# Binder mutations against an Oceanithermus FdhE protein

The target is an FdhE central domain-containing protein from Oceanithermus, possibly a single domain of it: MNLFDLEPLFRSLDALPAADGAAGGYPGFAARFREVLDVIAREQPDWAERARSYRDLDRPRLEQLRAAIQGGGLEGPDDPLLEFALLQTLRRYHRAPDAPPLDEGPDDATCPTCGSEADVAYLDEKGFRYAVCRLCDRRWPVPRVRCLYCGEEEAKKLEYYPYEEGYRLYRCKSCGRTLPAVDLREAGRLDLPRLRAAAVEMQFLYEAGAVEE

The starting design is a 92-residue minibinder: GEKKRSVLKVVTEFMKKLLKEVPDSEKYKKQIEELKKLTTNKALVRLKEIMQEFIEDTKDDPSLRQIRRKVAEFIFLLSYLMNQFADEPDDD

Folding the sequences together gives this model.
């Protein structure tokens, strides 16, 4: 099924210039956040009014939400568009798009570089699985038969739902977590904007019950 | 038509499944069942209204926060899909 065309949005967001961590105080972060909101408003007209409404979010609130998204100890925003925009802004400070995959890393979803969490995965041309960090895009090897979130290794409890050539959504029956992924032996090359756009549709179909329970 | 009907079916089933976890949800279940009486375009608009009403009705209940977040996500995605398929003819 091809319900969403979100790949241009993800590409436009990933094309935004990297942000200098030394200039990451409130004025710099707020400026980068507004740039992200403007891309969202341009690429997705139906979300534009709400995206624009966040341009002048007051300083204490913006700093609280930034800390919640980055640090994890606090509750993030209730509005998923706001959460997405904040994540995309933080990604500008953390992404290392030219970095090669690591030779090793933990057997779970914890990013060894920035401490955030994997959001997608892939199988390379030799069949080795790699996790990809939601924040910095760092890639590290992980076991193929293991839930990265709870550690389940029993193959019958680790399902996946095919979506397109090579693209699939993994599901752990023990913890209920899902992991969007792509098999490069079928899809050819890693395209993170495409994978993350496909992840939105795969998760949508899964949550809506398009796959049997 | 066909894409809009598919979207309507998918989002309707999402809401039915989610409402199984919500106490005192019979009002919304009835509203969703009544979508059958509407054309696809009107049903999509009405479904979005039902989802927005759910969020407003439950905004002060912390036990439903995660459910509200899922519904809010689907409102944004539904709005996107309605725009993408706006040129499809309605069905009777």
């Amino acid at each position: 099924m091809n319900l969403f065309d979100l790949e241009p949005l993800f590409r436009s967001l990933d094309a935004l210039p990297a942000a200098d961590g030394a200039a990451g105080g409130y004025p710099g972060f707020a400026a980068r956040f507004r740039e992200v909101l403007d891309v969202i408003a341009r690429e997705q007209p139906d979300w534009a009014e709400r995206a624009r409404s966040y341009r002048d979010l007051d300083r204490p609130r913006l700093e609280q939400l930034r800390a919640a998204i980055q640090g994890g100890g606090l509750e993030g925003p209730d509005d998923p568009l706001l959460e997405f925009a904040l994540l995309q802004t933080l990604r500008r400070y953390h992404r290392a798009p030219d970095a090669p995959p690591l030779d090793e890393g933990p057997d779970d979803a914890t990013c060894p570089t920035c401490g955030s969490e994997a959001d997608v995965a892939y199988l390379d041309e030799k069949g080795f699985r790699y996790a990809v960090c939601r924040l910095c895009d760092r890639r590290w090897p992980v076991p193929r038969v293991r839930c990265l979130y709870c550690g389940e290794e029993e193959a019958k409890k680790l399902e996946y739902y095919p979506y397109e050539e090579g693209y699939r959504l993994y599901r752990c029956k023990s913890c209920g977590r899902t992991l969007p992924a792509v098999d490069l032996r079928e899809a050819g090359r890693l395209d993170l904007p495409r994978l993350r756009a496909a992840a939105v549709e795969m998760q949508f179909l899964y949550e809506a019950g398009a796959v049997e329970e | 038509g066909e894409k809009k009907r598919s979207v309507l079916k998918v989002v309707t089933e999402f809401m039915k499944k989610l409402l199984k976890e919500v106490p005192d949800s019979e009002k919304y279940k009835k509203q969703i069942e009544e979508l059958k009486k509407l054309t696809t375009n009107k049903a999509l608009v009405r479904l979005k209204e039902i989802m927005q009403e759910f969020i407003e009705d439950t905004k002060d209940d912390p036990s439903l926060r995660q459910i509200r977040r899922k519904v809010a996500e689907f409102i944004f995605l539904l709005s996107y899909l309605m725009n993408q398929f706006a040129d499809e003819p309605d069905d009777d």

The binder's helix 1 lies against target Phe204 and Ala208. Its helix 4 runs from acidic target residues Asp78 and Glu83, past Pro80 and Phe204, to a largely hydrophobic surface around Trp47, Leu3, Phe4 and Leu6. All structures and outcomes here are computed, and none has been checked by experiment. Each trial mutates the baseline, the best binder so far.

Trial 1. Glu13Met/Glu73Tyr/Phe74Gly/Phe85Tyr alters both helices. Glu13 grazes target Ala208, Glu73 meets Pro80, Phe74 covers Phe204 and Glu207, and Phe85 brushes Leu3. Predicted affinity is higher, and this becomes the baseline. Met13 rests against target Ala208 and Ala210, Tyr73 keeps Pro80, Gly74 scarcely reaches Phe204, and Tyr85 hydrogen-bonds to Leu3's backbone. Binder Phe14 gains target Phe204, perhaps compensating for the removed ring, but no single mutation can be credited.

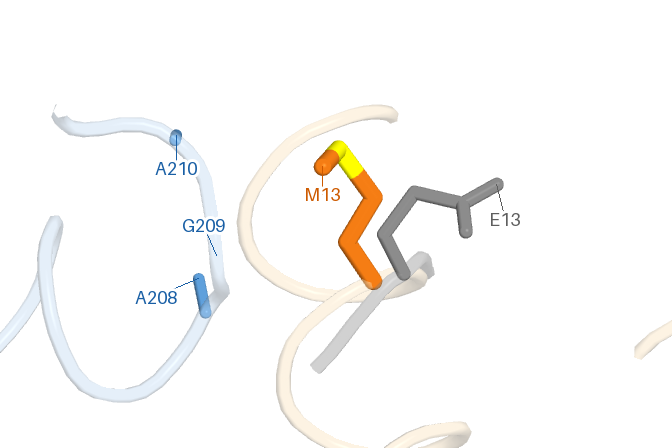
Glu13Met near target Ala208 and Ala210, with the old side chain gray, the new one orange and target residues blue. Dashes in these pictures mark polar contacts in a single prediction; only those that persist from model to model count as bonds in the text.

Trial 2. Lys17Ser/Leu77Asp replaces a lysine skimming target residues 206–209 and a leucine nestled against target Phe4, Val200 and Phe204. The variant comes out far behind in the prediction, with no reliable placement on the target. The likely cause is the cost of burying aspartate's charge among hydrophobic side chains.

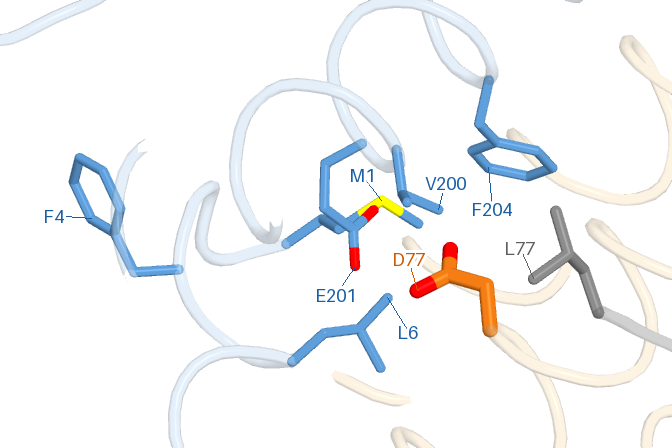
Leu77Asp with target Phe4, Val200 and Phe204.

Trial 3. In Val11Arg/Leu81Pro, the original valine touches target Phe204, and the leucine touches Leu3 and Phe4. The pair is expected to hurt badly. Arg11 still reaches target Phe204, but Pro81 makes no lasting contact, and binder Leu77 and Tyr80 lose target Phe4. Proline, lacking a backbone amide hydrogen, probably distorts helix 4.

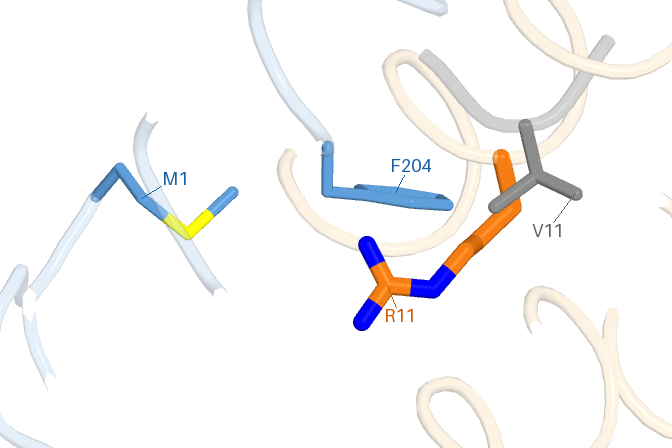
Val11Arg beside target Met1 and Phe204.

Trial 4. Ser79Glu/Gln84Arg changes a serine that brushes target Asp46 and a glutamine with no consistent partner. Predicted affinity is much higher, and both mutations join the baseline. Glu79 forms a salt bridge with target Arg50, while Arg84 forms one with target Asp5 and hydrogen-bonds to Leu3's backbone. Complementary charges at two underused positions plausibly explain the gain.

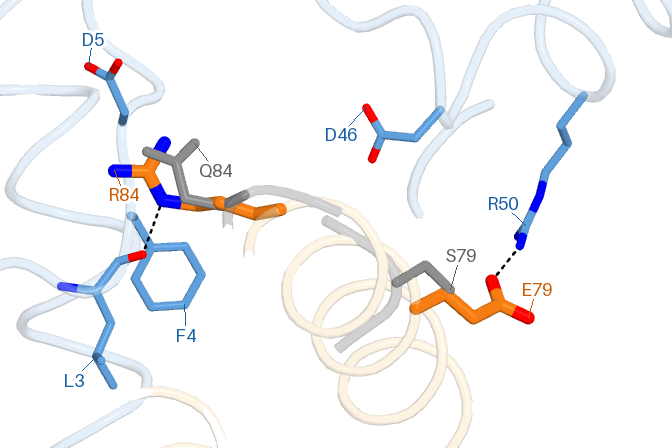
Ser79Glu/Gln84Arg with target Leu3, Asp5, Asp46 and Arg50.

Trial 5. Val11Ile/Arg65Phe replaces the valine on target Phe204 and an arginine that bonds to target Asp78 and the backbones of Leu74 and Gly76. The prediction puts it far behind. Ile11 keeps target Phe204, whereas Phe65 only grazes Asp78. An aromatic ring may suit this acidic loop poorly, though isoleucine's extra bulk could also matter.

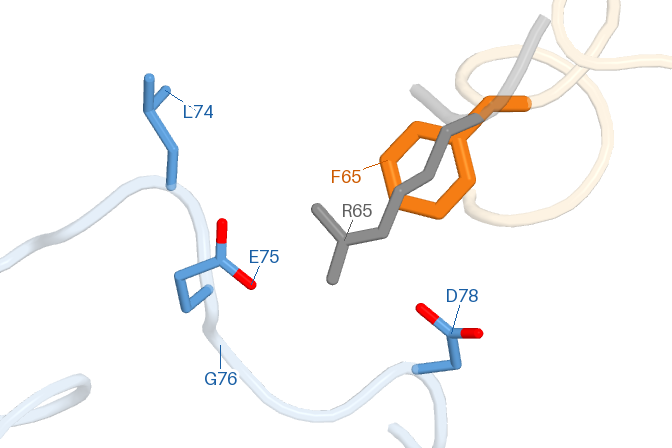
Arg65Phe near target Leu74, Gly76 and Asp78.

Trial 6. Arg69Lys/Tyr85His swaps an arginine salt-bridged to target Asp78 and Glu83, and the tyrosine bonded to target Leu3. Predicted affinity is about the same, so the baseline stays. Lys69 merely skims target residues 76–78, and His85 brushes Asp5. The original polar contacts therefore seem dispensable.

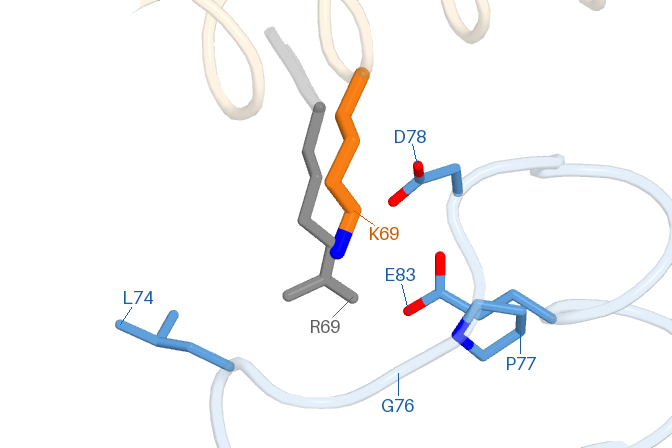
Arg69Lys near target Pro77, Asp78 and Glu83.

Trial 7. Lys17Arg/Lys29Phe/Arg65Lys/Arg69Lys changes both arginines paired with target Asp78, plus lightly engaged Lys17 and Lys29, which has no stable target contact. The variant comes out level in the prediction and is not kept. Arg17 meets target Gly209, while Phe29 and both new lysines hold no lasting contacts. Those salt bridges apparently contribute little, unless the other mutations offset their loss.

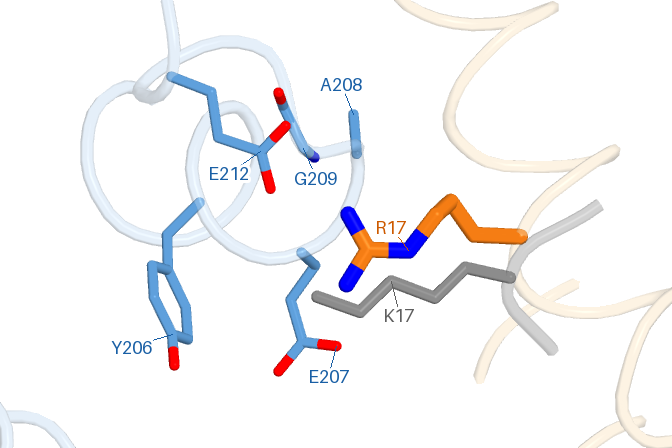
Lys17Arg beside target Tyr206 through Gly209.

Trial 8. Phe14Ile/Lys17Thr/Phe76Trp/Tyr80Arg alters peripheral Lys17 and three binder aromatics. Phe14 covers target Phe204, Glu207 and Ala208; Phe76 meets target Trp47, Pro80 and Leu81; Tyr80 contacts target Phe4, Leu6, Gln44 and Trp47. Predicted affinity is far lower, and no dependable binding arrangement emerges. Disturbing several packing sites together is probably responsible, but their shares cannot be separated.

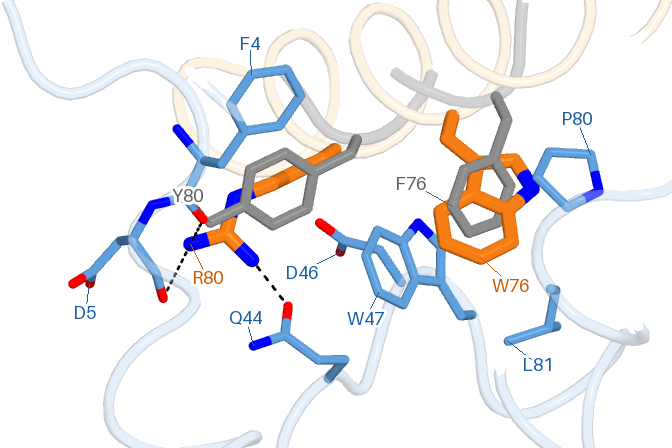
Phe76Trp/Tyr80Arg with target Phe4, Gln44, Trp47 and Pro80.

Trial 9. Phe14Ile/Arg84Tyr removes the ring on target Phe204 and the arginine paired with target Asp5. This is expected to hurt greatly, and the binder cannot be placed with confidence. Earlier designs dock without Arg84, so the lost salt bridge seems an incomplete explanation; isoleucine or tyrosine may also fit poorly.

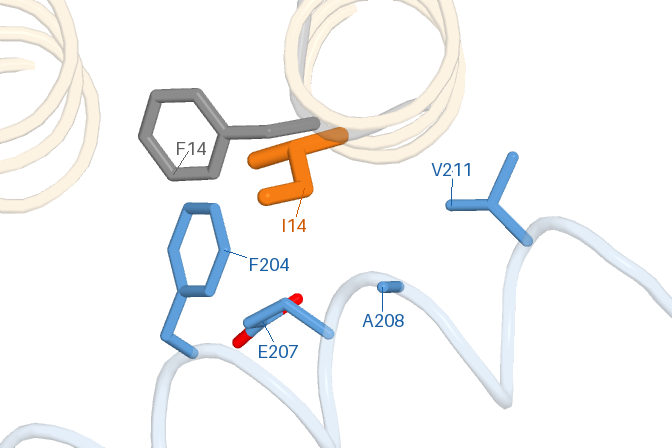
Phe14Ile with target Phe204, Glu207 and Ala208.

Trial 10. Arg69Val/Phe76His/Tyr80Arg/Asn83Gln changes the arginine bridging target Asp78 and Glu83, both aromatics on target Trp47, and an asparagine against target Asp46. It falls far behind in the prediction. The binder shifts, and of the new residues only Arg80 holds contact, with target Phe4 and Asp5. Lost aromatic packing is a likely cause.

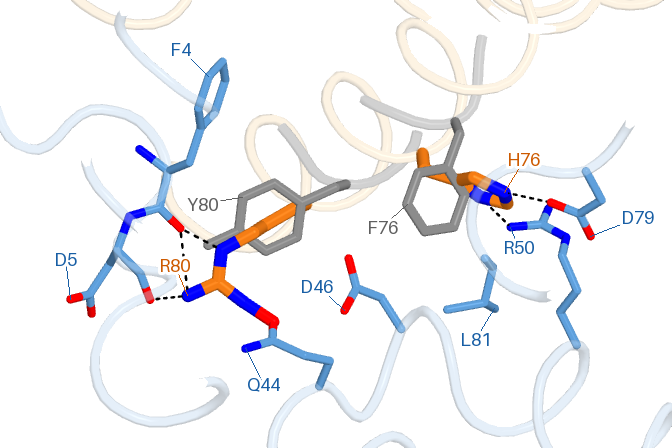
Phe76His/Tyr80Arg near target Phe4, Asp5, Arg50 and Leu81.

Trial 11. Met13Trp/Phe14Val replaces the methionine on target Ala208 and Ala210 and the phenylalanine on target Phe204, Glu207 and Ala208. Predicted affinity drops sharply. Trp13 lies against target Glu207 and Ala208, while Val14 retains only Glu207. Valine seems too short to reach Phe204, and a bulkier neighbor apparently cannot compensate.

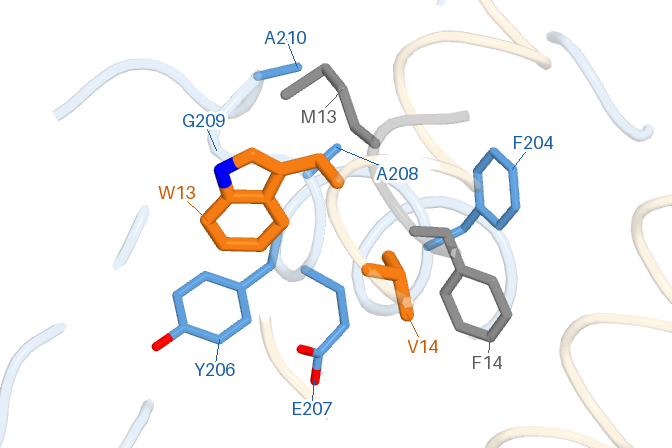
Met13Trp/Phe14Val with target Phe204, Glu207, Ala208 and Ala210.

Trial 12. Arg65Tyr/Ala72Trp exchanges an arginine paired with target Asp78 and an alanine just reaching target Asp78 and Pro80. The result is much lower predicted affinity. Tyr65 touches target Asp78 and bonds to Gly76's backbone, and Trp72 meets Pro80, but binder Arg69 loses its Asp78 salt bridge. Since such bridges seem dispensable, crowding by the rings is a likelier explanation.

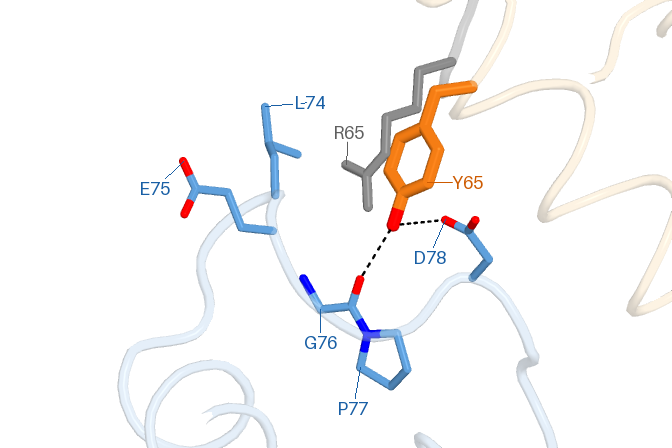
Arg65Tyr beside target Gly76 and Asp78.

Trial 13. Lys17Arg/Arg69Lys/Ala72Lys/Tyr80Ala changes lightly engaged Lys17 and Ala72, salt-bridging Arg69, and the tyrosine spanning target Phe4, Leu6, Gln44 and Trp47. The set is expected to hurt severely. Arg17 gains a bond to target Tyr206's backbone, both new lysines make only glancing contact, and Ala80 keeps just Trp47. Trial 7 tolerates the first two mutations, so suspicion falls on the missing ring, although Lys72 may contribute.

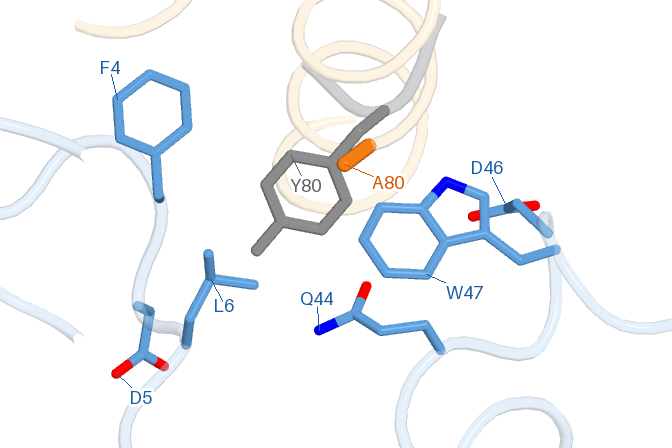
Tyr80Ala with target Phe4, Leu6, Gln44 and Trp47.

Trial 14. Phe14Tyr/Leu81Ala alters the ring on target Phe204, Glu207 and Ala208 and the leucine on target Leu3 and Phe4. It comes out ahead in the prediction and becomes the baseline. Tyr14 preserves the ring's contacts, and Ala81 still touches target Phe4. Binder Glu79 and Tyr85 gain hydrogen bonds to target Gln44 and Asn2, respectively, while binder Tyr80 loses Phe4 and its bond to Asp5. The smaller alanine may let helix 4 settle differently, though neither mutation is tested alone.

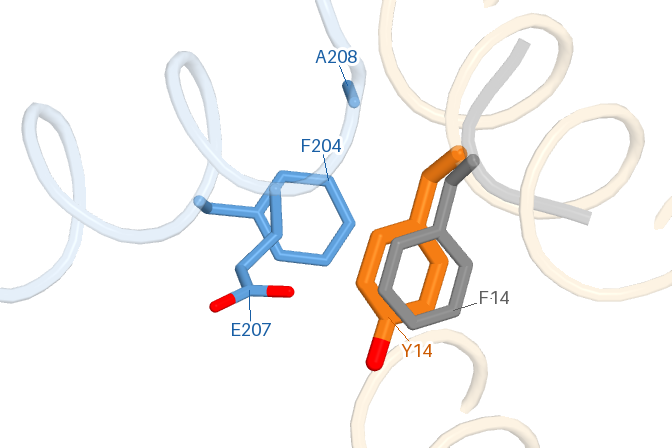
Phe14Tyr beside target Phe204, Glu207 and Ala208.

Trial 15. Gln66Arg/Arg69Lys replaces a glutamine grazing target Leu74 and the arginine bridging target Asp78 and Glu83. Predicted affinity is essentially unchanged, and the baseline stands. Arg66 finds no stable partner and Lys69 only skims the target loop, again suggesting that these salt bridges matter little.

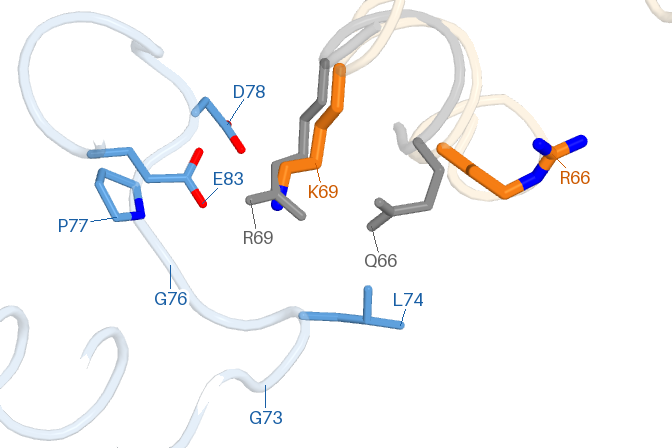
Gln66Arg/Arg69Lys near target Leu74, Asp78 and Glu83.

The best design carries the mutations of trials 1, 4 and 14, has a confidently modelled interface, and comes out far ahead of the start in the prediction: GEKKRSVLKVVTMYMKKLLKEVPDSEKYKKQIEELKKLTTNKALVRLKEIMQEFIEDTKDDPSLRQIRRKVAYGIFLLEYAMNRYADEPDDD

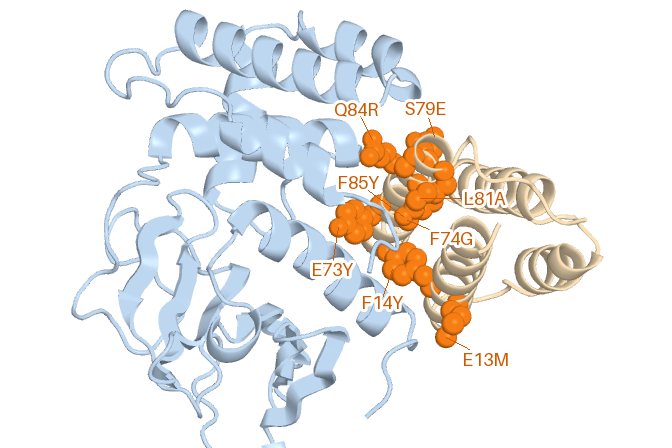
The final complex, with the target pale blue, the binder pale orange and side chains that differ from the start as orange spheres.

The predictions favor a hydrophobic core edged with complementary charges. That core comprises phenylalanine or tyrosine at binder position 14 against target Phe204, Leu77 against target Phe4, Val200 and Phe204, and binder Phe76 and Tyr80 around target Trp47. At the edge, binder Glu79 and Arg84 are favored together, opposite target Arg50 and Asp5. Small side chains are accommodated at binder positions 74 and 81, and lysine can stand in for arginine at 65 and 69.

Because mutations come in groups, individual warnings are inferences. On the binder, the predictions argue against charge at 77, proline at 81, smaller branched residues at 14, loss of the ring at 80, and aromatics at 65 or 72, beside the target's acidic loop.